The target is an acyltransferase from Alteromonadales: MIHYLVLVKRLLQKVFNSFLVRENCIKKNILISKGFNKSRKNTIRLVGSNIYFGKNCHVGANVTVSSFVMVASNVSFVGSDHDISNPDEVMFYSGRAEMRDIFLEDNVWIGHGAIVMDGVSVLEGSVVAAGSVVTKTFPKYSIIGGNPAKLIRSRL

The starting binder is a nanobody (VHH), numbered sequentially along its chain: QVQLVESGGGLVQAGGSLRLSCAASGFALSRVSVHWYRQAPGKEREWVAAISKDGGRTHYADSVKGRFTISRDNAKNTVYLQMNSLKPEDTAVYYCNVVLRVTGYTRKEYWGQGTQVTVSA

The two are predicted to dock like this:
């Protein structure tokens, strides 16, 4: 039995989220939980439909998200680090590296508390285990885990 | 001065092909991810495809997968969208889009003026 108050709450949440991410969250069936944080310097592109973000997700990089993507709570997309290439330069005063995009392809699940570094694509059908730190791209339909994350196995 | 210029649009019959170009000036297109969007009359702008900065990894909307191919030519500072098996539903103004770092913290989103694609039944 579906409770009418739950349905109304989800609709209002989608209206609010549509302003937050500048996307039609009702039409695209996008639900973003409380505590979603994106700095103004980063762009989020919710280009697919049927997208879920858990609580307290942080967007610190440019992210493009396709369809049927589940992002669990406390996931961070991290980028724009200080340049460390010159050891004679004080890092506090160094510039930032050029930003690289993160891509989440169709049918991706990002586990609770995972960190995804900029320049990474999480390819179609892949699962990122909870608490993982993903620093590179793995094949489609991968189960990825650890810090730094490694291929655990293929789903195929 | 940063500028994006789309070209290659036109009128084509259903089943036909077009190749769109997005030429950049004022910055190196190789340093950014490039996105294609389209907007049909009376509809919201929709994302079509992207090509990443690193490795040239490509991504497509479901509605165009298998029909459209995005590519780049860094020597010409240009990104292409090859559109095959065109349908009337592909009729739209097509835009390219980038996000550039203006300062260490500030960035700006840039759009071209667009190129019209019309697909007749």
């Amino acid at each position: 039995m579906i409770h009418y108050l739950v349905l109304v709450k989800r609709l209002l949440q989608k209206v609010f989220n549509s302003f937050l991410v500048r996307e039609n969250c009702i039409k695209k069936n996008i639900l973003i939980s409380k505590g979603f944080n994106k700095s103004r310097k980063n762009t989020i592109r919710l280009v697919g439909s049927n997208i879920y973000f858990g609580k307290n997700c942080h967007v610190g990089a440019n992210v493009t998200v396709s369809s049927f993507v589940m992002v669990a709570s406390n996931v961070s997309f991290v980028g724009s680090d200080h340049d460390i290439s010159n050891p004679d330069e004080v890092m506090f005063y160094s510039g930032r590296a050029e930003m690289r995009d993160i891509f989440l392809e169709d049918n991706v699940w990002i586990g609770h508390g995972a960190i995804v570094m900029d320049g990474v694509s999480v390819l179609e059908g892949s699962v990122v285990a909870a608490g993982s730190v993903v620093t590179k791209t793995f094949p489609k339909y991968s189960i990825i885990g650890g810090n730094p994350a490694k291929l655990i196995r293929s789903r195929l | 001065q940063v500028q994006l210029v789309e070209s290659g649009g036109g009128l084509v019959q259903a089943g036909g092909s077009l190749r769109l170009s997005c030429a950049a000036s004022g910055f190196a297109l190789s340093r950014v991810s490039v996105h294609w969007y389209r907007q049909a009359p009376g509809k919201e702008r929709e994302w079509v495809a992207a090509i990443s900065k690193d490795g040239g990894r490509t991504h497509y909307a479901d509605s165009v997968k298998g029909r459209f191919t995005i590519s780049r030519d860094n020597a010409k500072n240009t990104v292409y969208l090859q559109m095959n098996s065109l349908k009337p539903e592909d009729t739209a103004v097509y835009y390219c889009n980038v996000v550039l770092r203006v300062t260490g913290y500030t960035r700006k989103e840039y759009w071209g003026q667009g190129t019209q694609v019309t697909v007749s039944a």

Every structure and binding outcome here comes from prediction, and none has been measured.

## Positions 33 and 109

What happens when the starting nanobody receives S33L in CDR1 and E109V in CDR3?

The pair is expected to hurt, so the starting design remains the current lead. Both mutations trade a polar side chain for a hydrophobic one. Neither design can be placed reliably on the target, so contacts cannot explain the loss or assign it to either mutation.

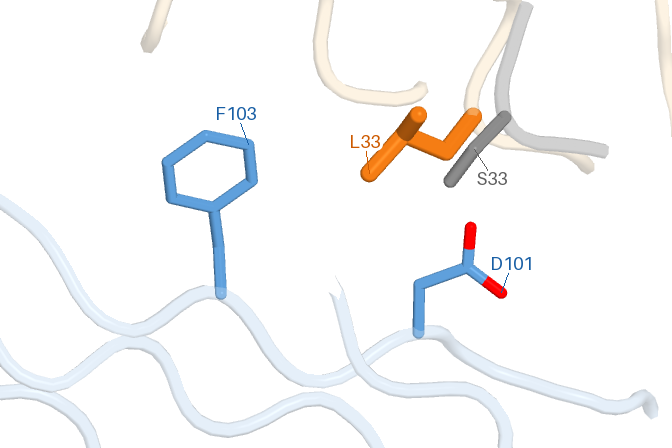
Binder mutation S33L is shown with target D101 and F103, with the old side chain gray, the new one orange and target residues blue, as in all the close-ups. In every panel, a dashed line is a polar contact in that particular model; a bond that most other predictions lack is treated as absent in the text.

## Positions 53 and 99

How does the nanobody fare with K53N in CDR2 and V99F in CDR3?

This variant is expected to help greatly and becomes the current lead. A credible binding arrangement emerges, with binder N53 against target R100 and binder F99 against target K41, N42, T43 and N62. Removing a positive charge near an arginine and adding a broad aromatic ring are both plausible benefits, but this comparison cannot separate them.

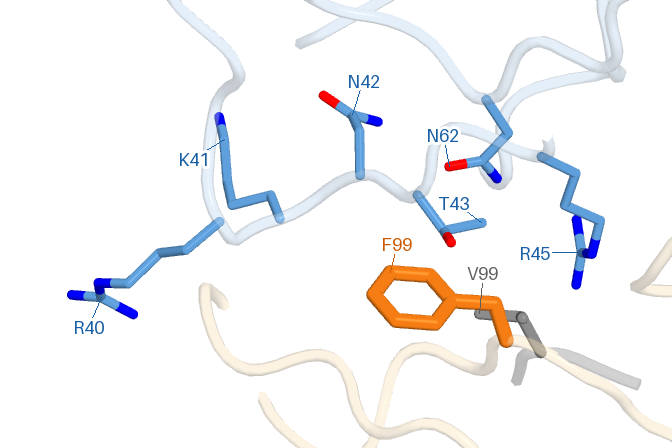
Binder mutation V99F is shown with target R40, K41, N42, T43, R45 and N62.

## Position 101

What does R101I in CDR3 do to the current lead?

It is expected to hurt and is dropped. Binder R101 rests against target R96 and hydrogen-bonds to its backbone, whereas isoleucine has no side-chain donor and meets target M99 instead. Binder R107 gains a bond to the target K41 backbone, but binder H59 loses its bond to target E105, and binder F99 leaves target K41. The cost may lie in this wider rearrangement.

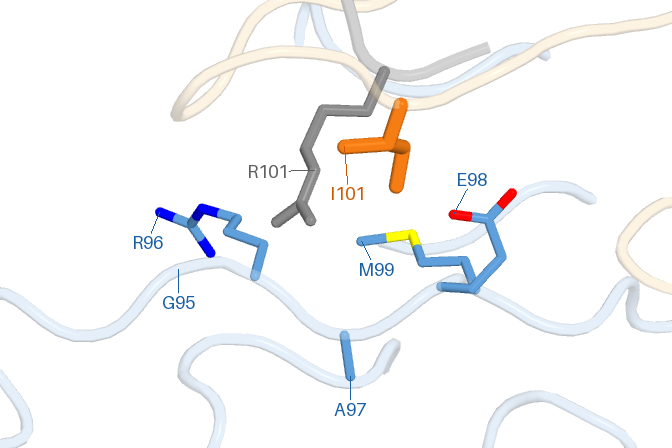
Binder mutation R101I is shown with target R96, A97, E98 and M99.

## Position 50

How does A50D in CDR2 affect predicted binding?

The mutation is expected to hurt badly and is discarded. Binder A50 sits against the ring of target F103, and with aspartate the nanobody no longer has a dependable placement. A likely reason is that a larger, charged group must shed water to enter this nonpolar contact and gets little in return.

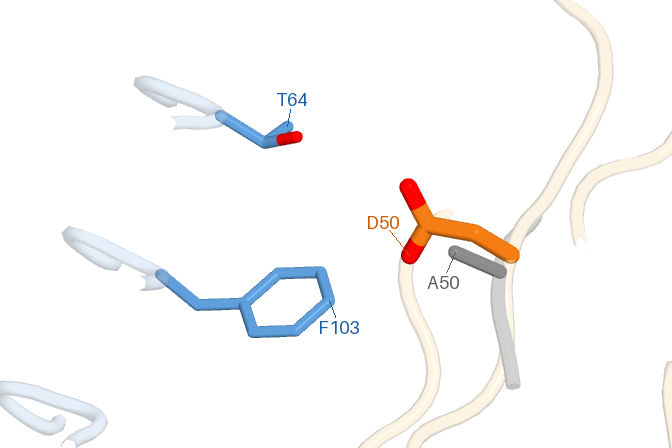
Binder mutation A50D is shown with target T64 and F103.

## Position 59

What follows from H59Y in CDR2?

Tyrosine is expected to hurt, so histidine stays. Both binder side chains touch target F103 and hydrogen-bond to target E105, and tyrosine also leans against E105. Binder R57 gains contact with target L123, while binder D62 is no longer close to the like-charged target D106. These changes look harmless or favorable, leaving the loss unexplained.

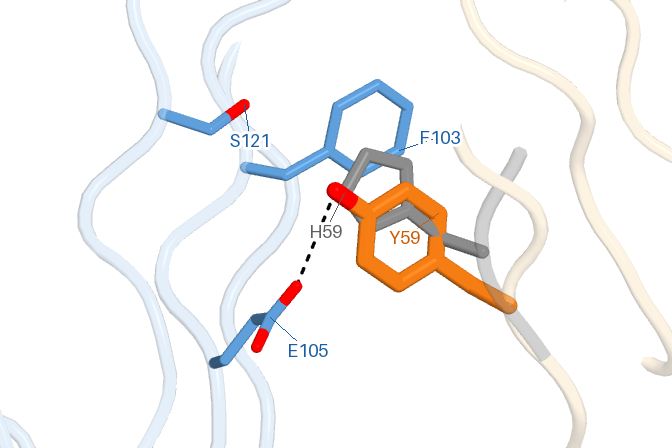
Binder mutation H59Y is shown with target F103, E105 and S121.

## Position 53

What is the effect of N53R in CDR2?

Arginine here is expected to hurt, and the current lead keeps N53. Either binder residue lies against target R100, but arginine brings its own positive charge close to that side chain. Repulsion is the natural inference, since the contact persists while the charge pairing becomes unfavorable.

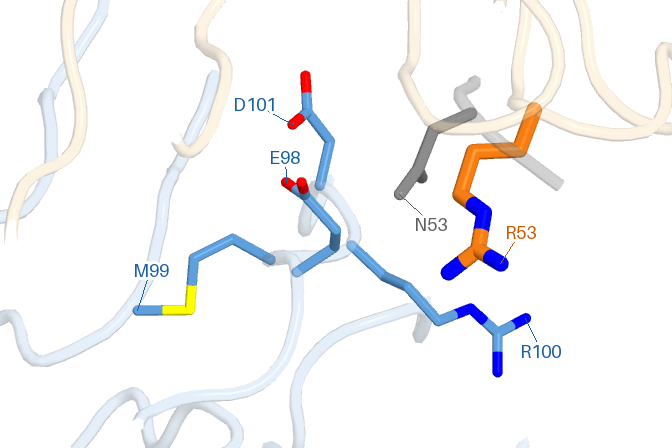
Binder mutation N53R is shown with target E98, M99, R100 and D101.

## Position 107

What happens when R107G removes a side chain from CDR3?

The change is expected to help a great deal, and the variant becomes the current lead. Binder R107 touches target K41 and M99 and bonds to the backbone of target A97. Glycine gives these up and forms a backbone-to-backbone hydrogen bond with target R40, while binder H35 gains contact with target T64. Its small size and flexibility probably let the loop approach the target's main chain, and a positive charge also disappears from beside a lysine.

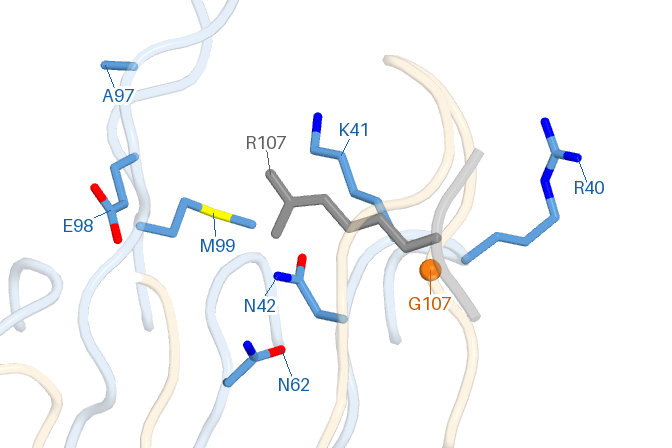
Binder mutation R107G is shown with target R40, K41, A97 and M99.

## Position 53 again

How does N53D in CDR2 compare with the current lead?

It is expected to make little difference and is not adopted. Binder N53 now only grazes target M99 and R100, while aspartate forms a salt bridge with R100. Elsewhere, binder R101 comes near the like-charged target R96. That repulsion, or the cost of stripping water from aspartate, may offset the new pairing.

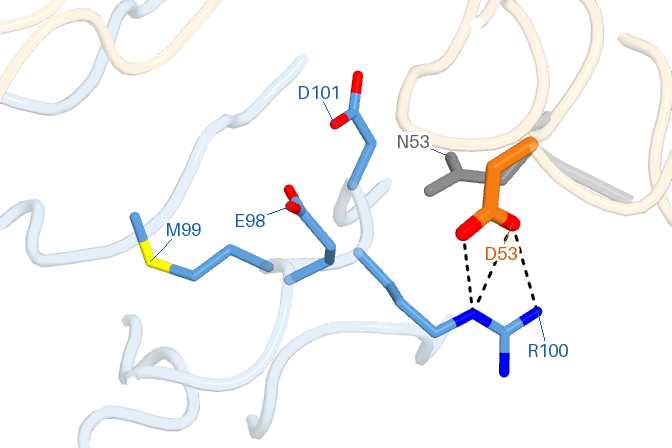
Binder mutation N53D is shown with target M99, R100 and D101.

## Position 107 again

What does G107V in CDR3 do?

Valine is expected to hurt, so glycine is retained. The binder's backbone bond to target R40 gives way to side-chain contact with target K41. Binder H35 and A50 lose target F103 as binder W47 picks it up, and binder F99 shifts from target K41 to R45. With both arginine and valine faring worse than glycine, a side chain here seems to obstruct the close backbone approach.

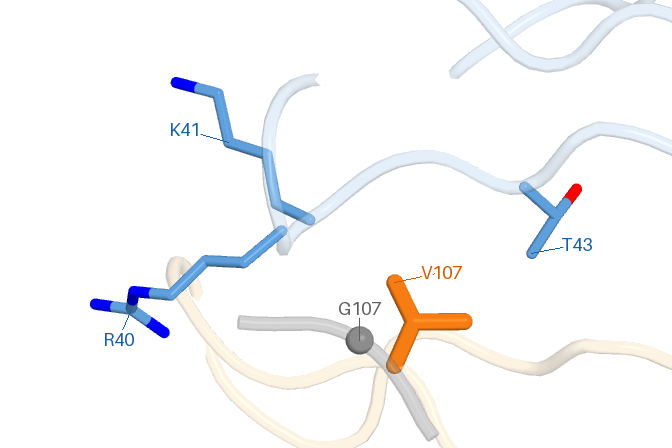
Binder mutation G107V is shown with target R40, K41 and T43.

## Position 99

What comes of F99V, which restores the starting residue in CDR3?

The reversal is expected to hurt, and F99 stays. The binder's phenylalanine spans target K41, N42 and T43, whereas valine reaches only T43. Binder H35 also loses target T64. This variant isolates a benefit of phenylalanine in the current lead, probably because its ring covers surface that a short, branched side chain cannot.

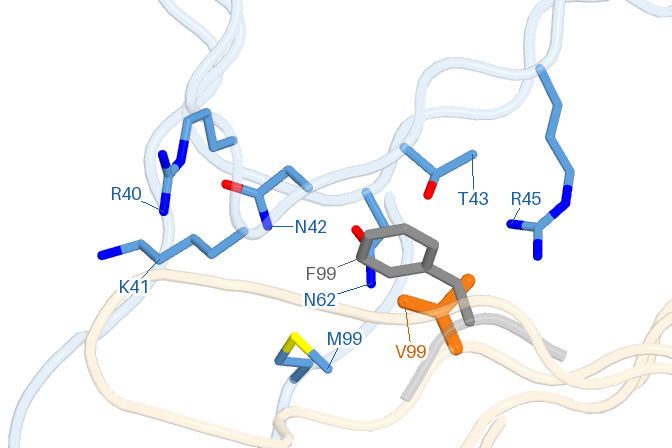
Binder mutation F99V is shown with target K41, N42 and T43.

## Positions 33 and 104

How do S33T in CDR1 and G104V in CDR3 perform together?

Their combined effect is expected to be negligible, and neither is kept. Binder S33 touches and hydrogen-bonds to target D101, while threonine keeps the contact, loses the bond and reaches target F103. The backbone of binder G104 bonds to target R96, but valine merely brushes target K41 and R96. Added packing may balance the lost bonds, though the individual effects are unresolved.

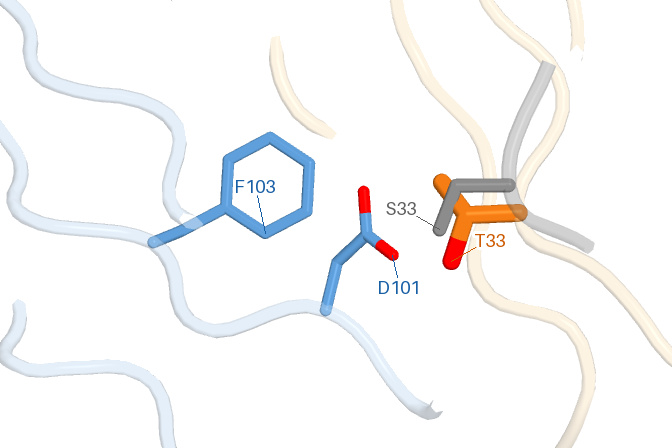
Binder mutation S33T is shown with target D101 and F103.

## Position 101 again

What does R101L in CDR3 change?

No real change in binding is expected, and R101 remains. In the current lead, this binder arginine touches target R96 and M99 and bonds to the target A97 backbone. Leucine replaces these with contact to target K41, so the arginine's interactions appear dispensable here. Isoleucine's poorer result could reflect its different branching or the earlier lead in which it is tested.

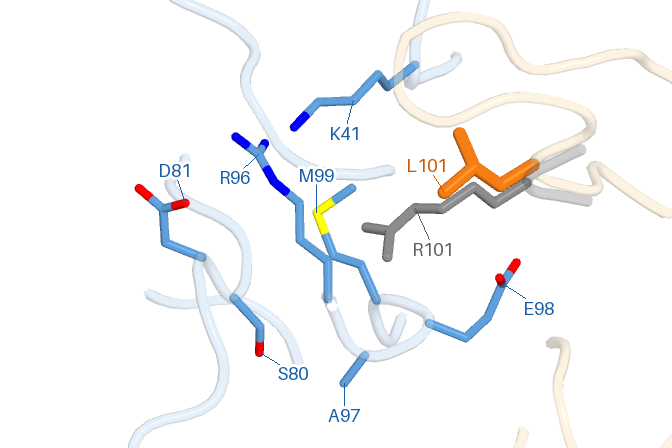
Binder mutation R101L is shown with target K41, R96, A97 and M99.

## Position 105

What happens with Y105W in CDR3?

The swap is expected to be neutral and is left behind. Both binder rings only skim target R40, K41 and R96, so the larger one apparently finds no more surface to cover. A salt bridge appears between binder E109 and target R22, without a net predicted benefit.

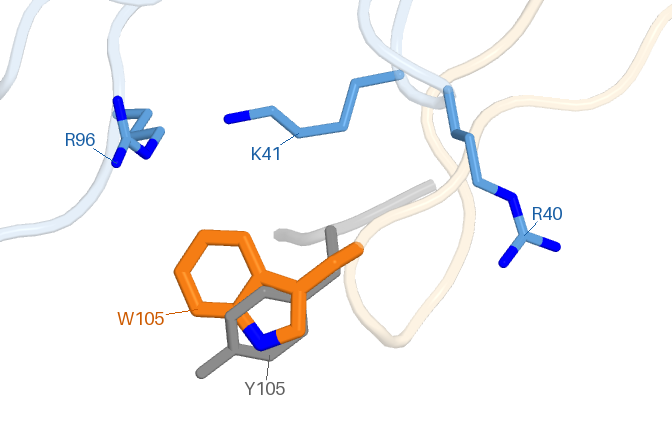
Binder mutation Y105W is shown with target R40, K41 and R96.

## Position 104

How does G104F in CDR3 fare?

Binding is expected to stay about the same, so glycine remains. Phenylalanine preserves the binder's backbone bond to target R96 and adds contact with target H82, G95 and R96. There seems to be room for a ring, but the contacts do not show why filling it brings no gain.

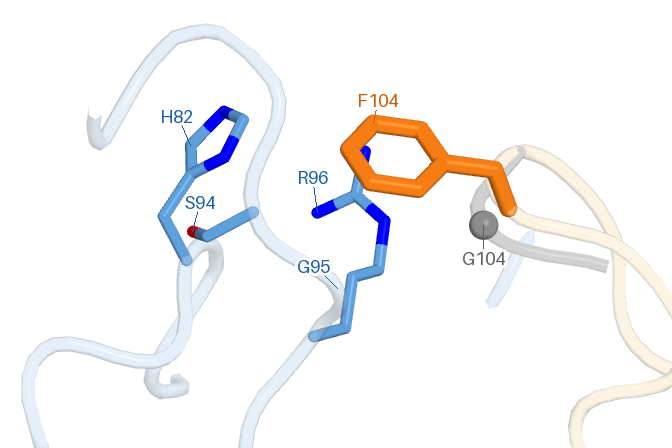
Binder mutation G104F is shown with target H82, G95 and R96.

## Position 33

What does S33T in CDR1 do on its own?

It is expected neither to help nor to hurt, and serine stays. This time the binder's threonine keeps both the contact and the hydrogen bond with target D101, and it also touches target F103. The shared hydroxyl probably makes the two residues interchangeable, with the extra methyl adding little.

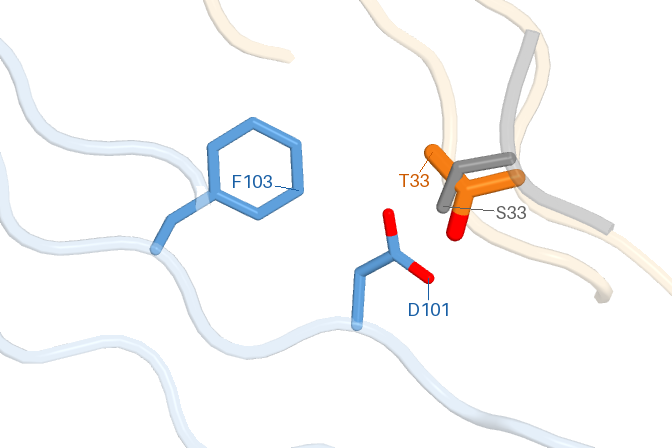
Binder mutation S33T is shown with target D101 and F103.

## Another residue at 53

What is the result of N53E in CDR2?

Glutamate is expected to help, and this variant becomes the current lead. Where binder N53 has only glancing contact with target M99 and R100, E53 lies against R100 and hydrogen-bonds to the target D101 backbone, despite sitting near that residue's negative charge. Binder R57 gains a bond to the same backbone and contact with target G119, and framework E44 forms a salt bridge with target K27.

Charge alone seems insufficient, since aspartate pairs with R100 without a predicted gain. Glutamate's extra reach may settle CDR2 into a better position.

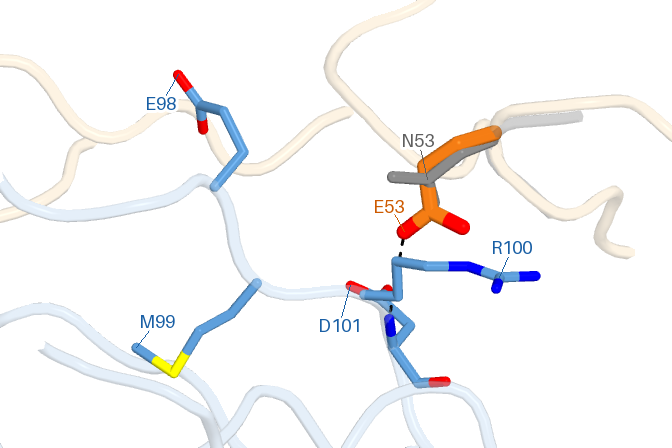
Binder mutation N53E is shown with target M99, R100 and D101.

## Position 104 again

What does G104D in CDR3 do to the current lead?

Its expected effect is close to none, and it is not carried forward. Binder G104 now just grazes target K41 and R96, while aspartate rests against R96 without a salt bridge. Binder R101 gains a bond to the target R96 backbone and is no longer near the charge of target K41. Together with the phenylalanine result, this suggests that position 104 tolerates very different side chains.

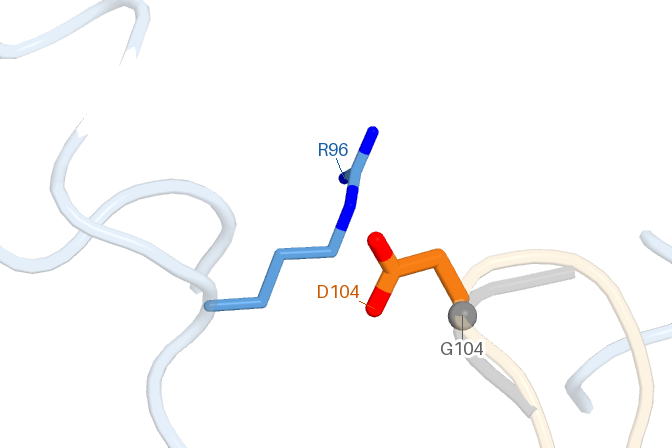
Binder mutation G104D is shown with target R96.

## Position 99 again

How does F99I in CDR3 compare?

Isoleucine is expected to hurt and is set aside. It keeps target T43 and reaches target R45, but gives up the ring's contacts with target K41 and N42. Binder R101 gains target M99, while binder G107 loses its backbone bond to target R40. As with valine, hydrophobicity alone appears inadequate, and the flat ring may also help position the rest of CDR3.

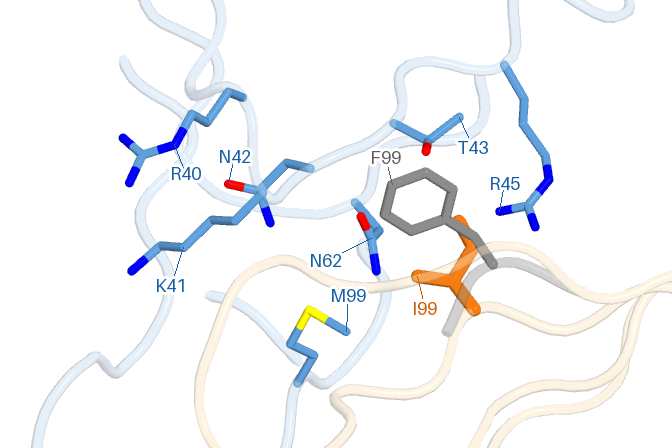
Binder mutation F99I is shown with target K41, N42, T43 and R45.

## What the target wants

The best design overall carries K53E, V99F and R107G. It has a confidently modelled interface and is predicted to bind far better than the starting nanobody.

Its sequence is: QVQLVESGGGLVQAGGSLRLSCAASGFALSRVSVHWYRQAPGKEREWVAAISEDGGRTHYADSVKGRFTISRDNAKNTVYLQMNSLKPEDTAVYYCNVFLRVTGYTGKEYWGQGTQVTVSA

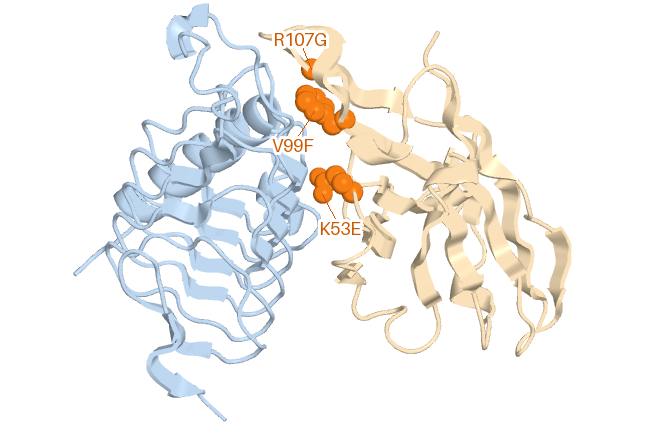
The final complex is shown with the target pale blue, the binder pale orange and the side chains that differ from the start as orange spheres.

In CDR3, the predictions favor phenylalanine at binder position 99, spread across target K41, N42 and T43, and glycine at 107, whose backbone bonds to that of target R40. The backbone of binder Y105 pairs similarly with target K41.

In CDR2, they favor glutamate at 53 beside target R100 and D101, small nonpolar alanine at 50 against target F103, and histidine at 59 by target F103, E105 and S121. Serine or threonine at 33 in CDR1 supplies a hydroxyl for target D101. The final model also has salt bridges from binder R31, E44 and D54 to target E98, K27 and R100 respectively, and hydrogen bonds from binder H35 and N97 to target R45, though no mutation tests these directly.

Binder positions 104 and 105 accept the substitutions tried without a predicted gain, and 101 accepts leucine, although isoleucine fares worse in an earlier lead. The predictions argue against aspartate at 50, arginine at 53, tyrosine at 59, branched aliphatic side chains at 99 and added bulk at 107.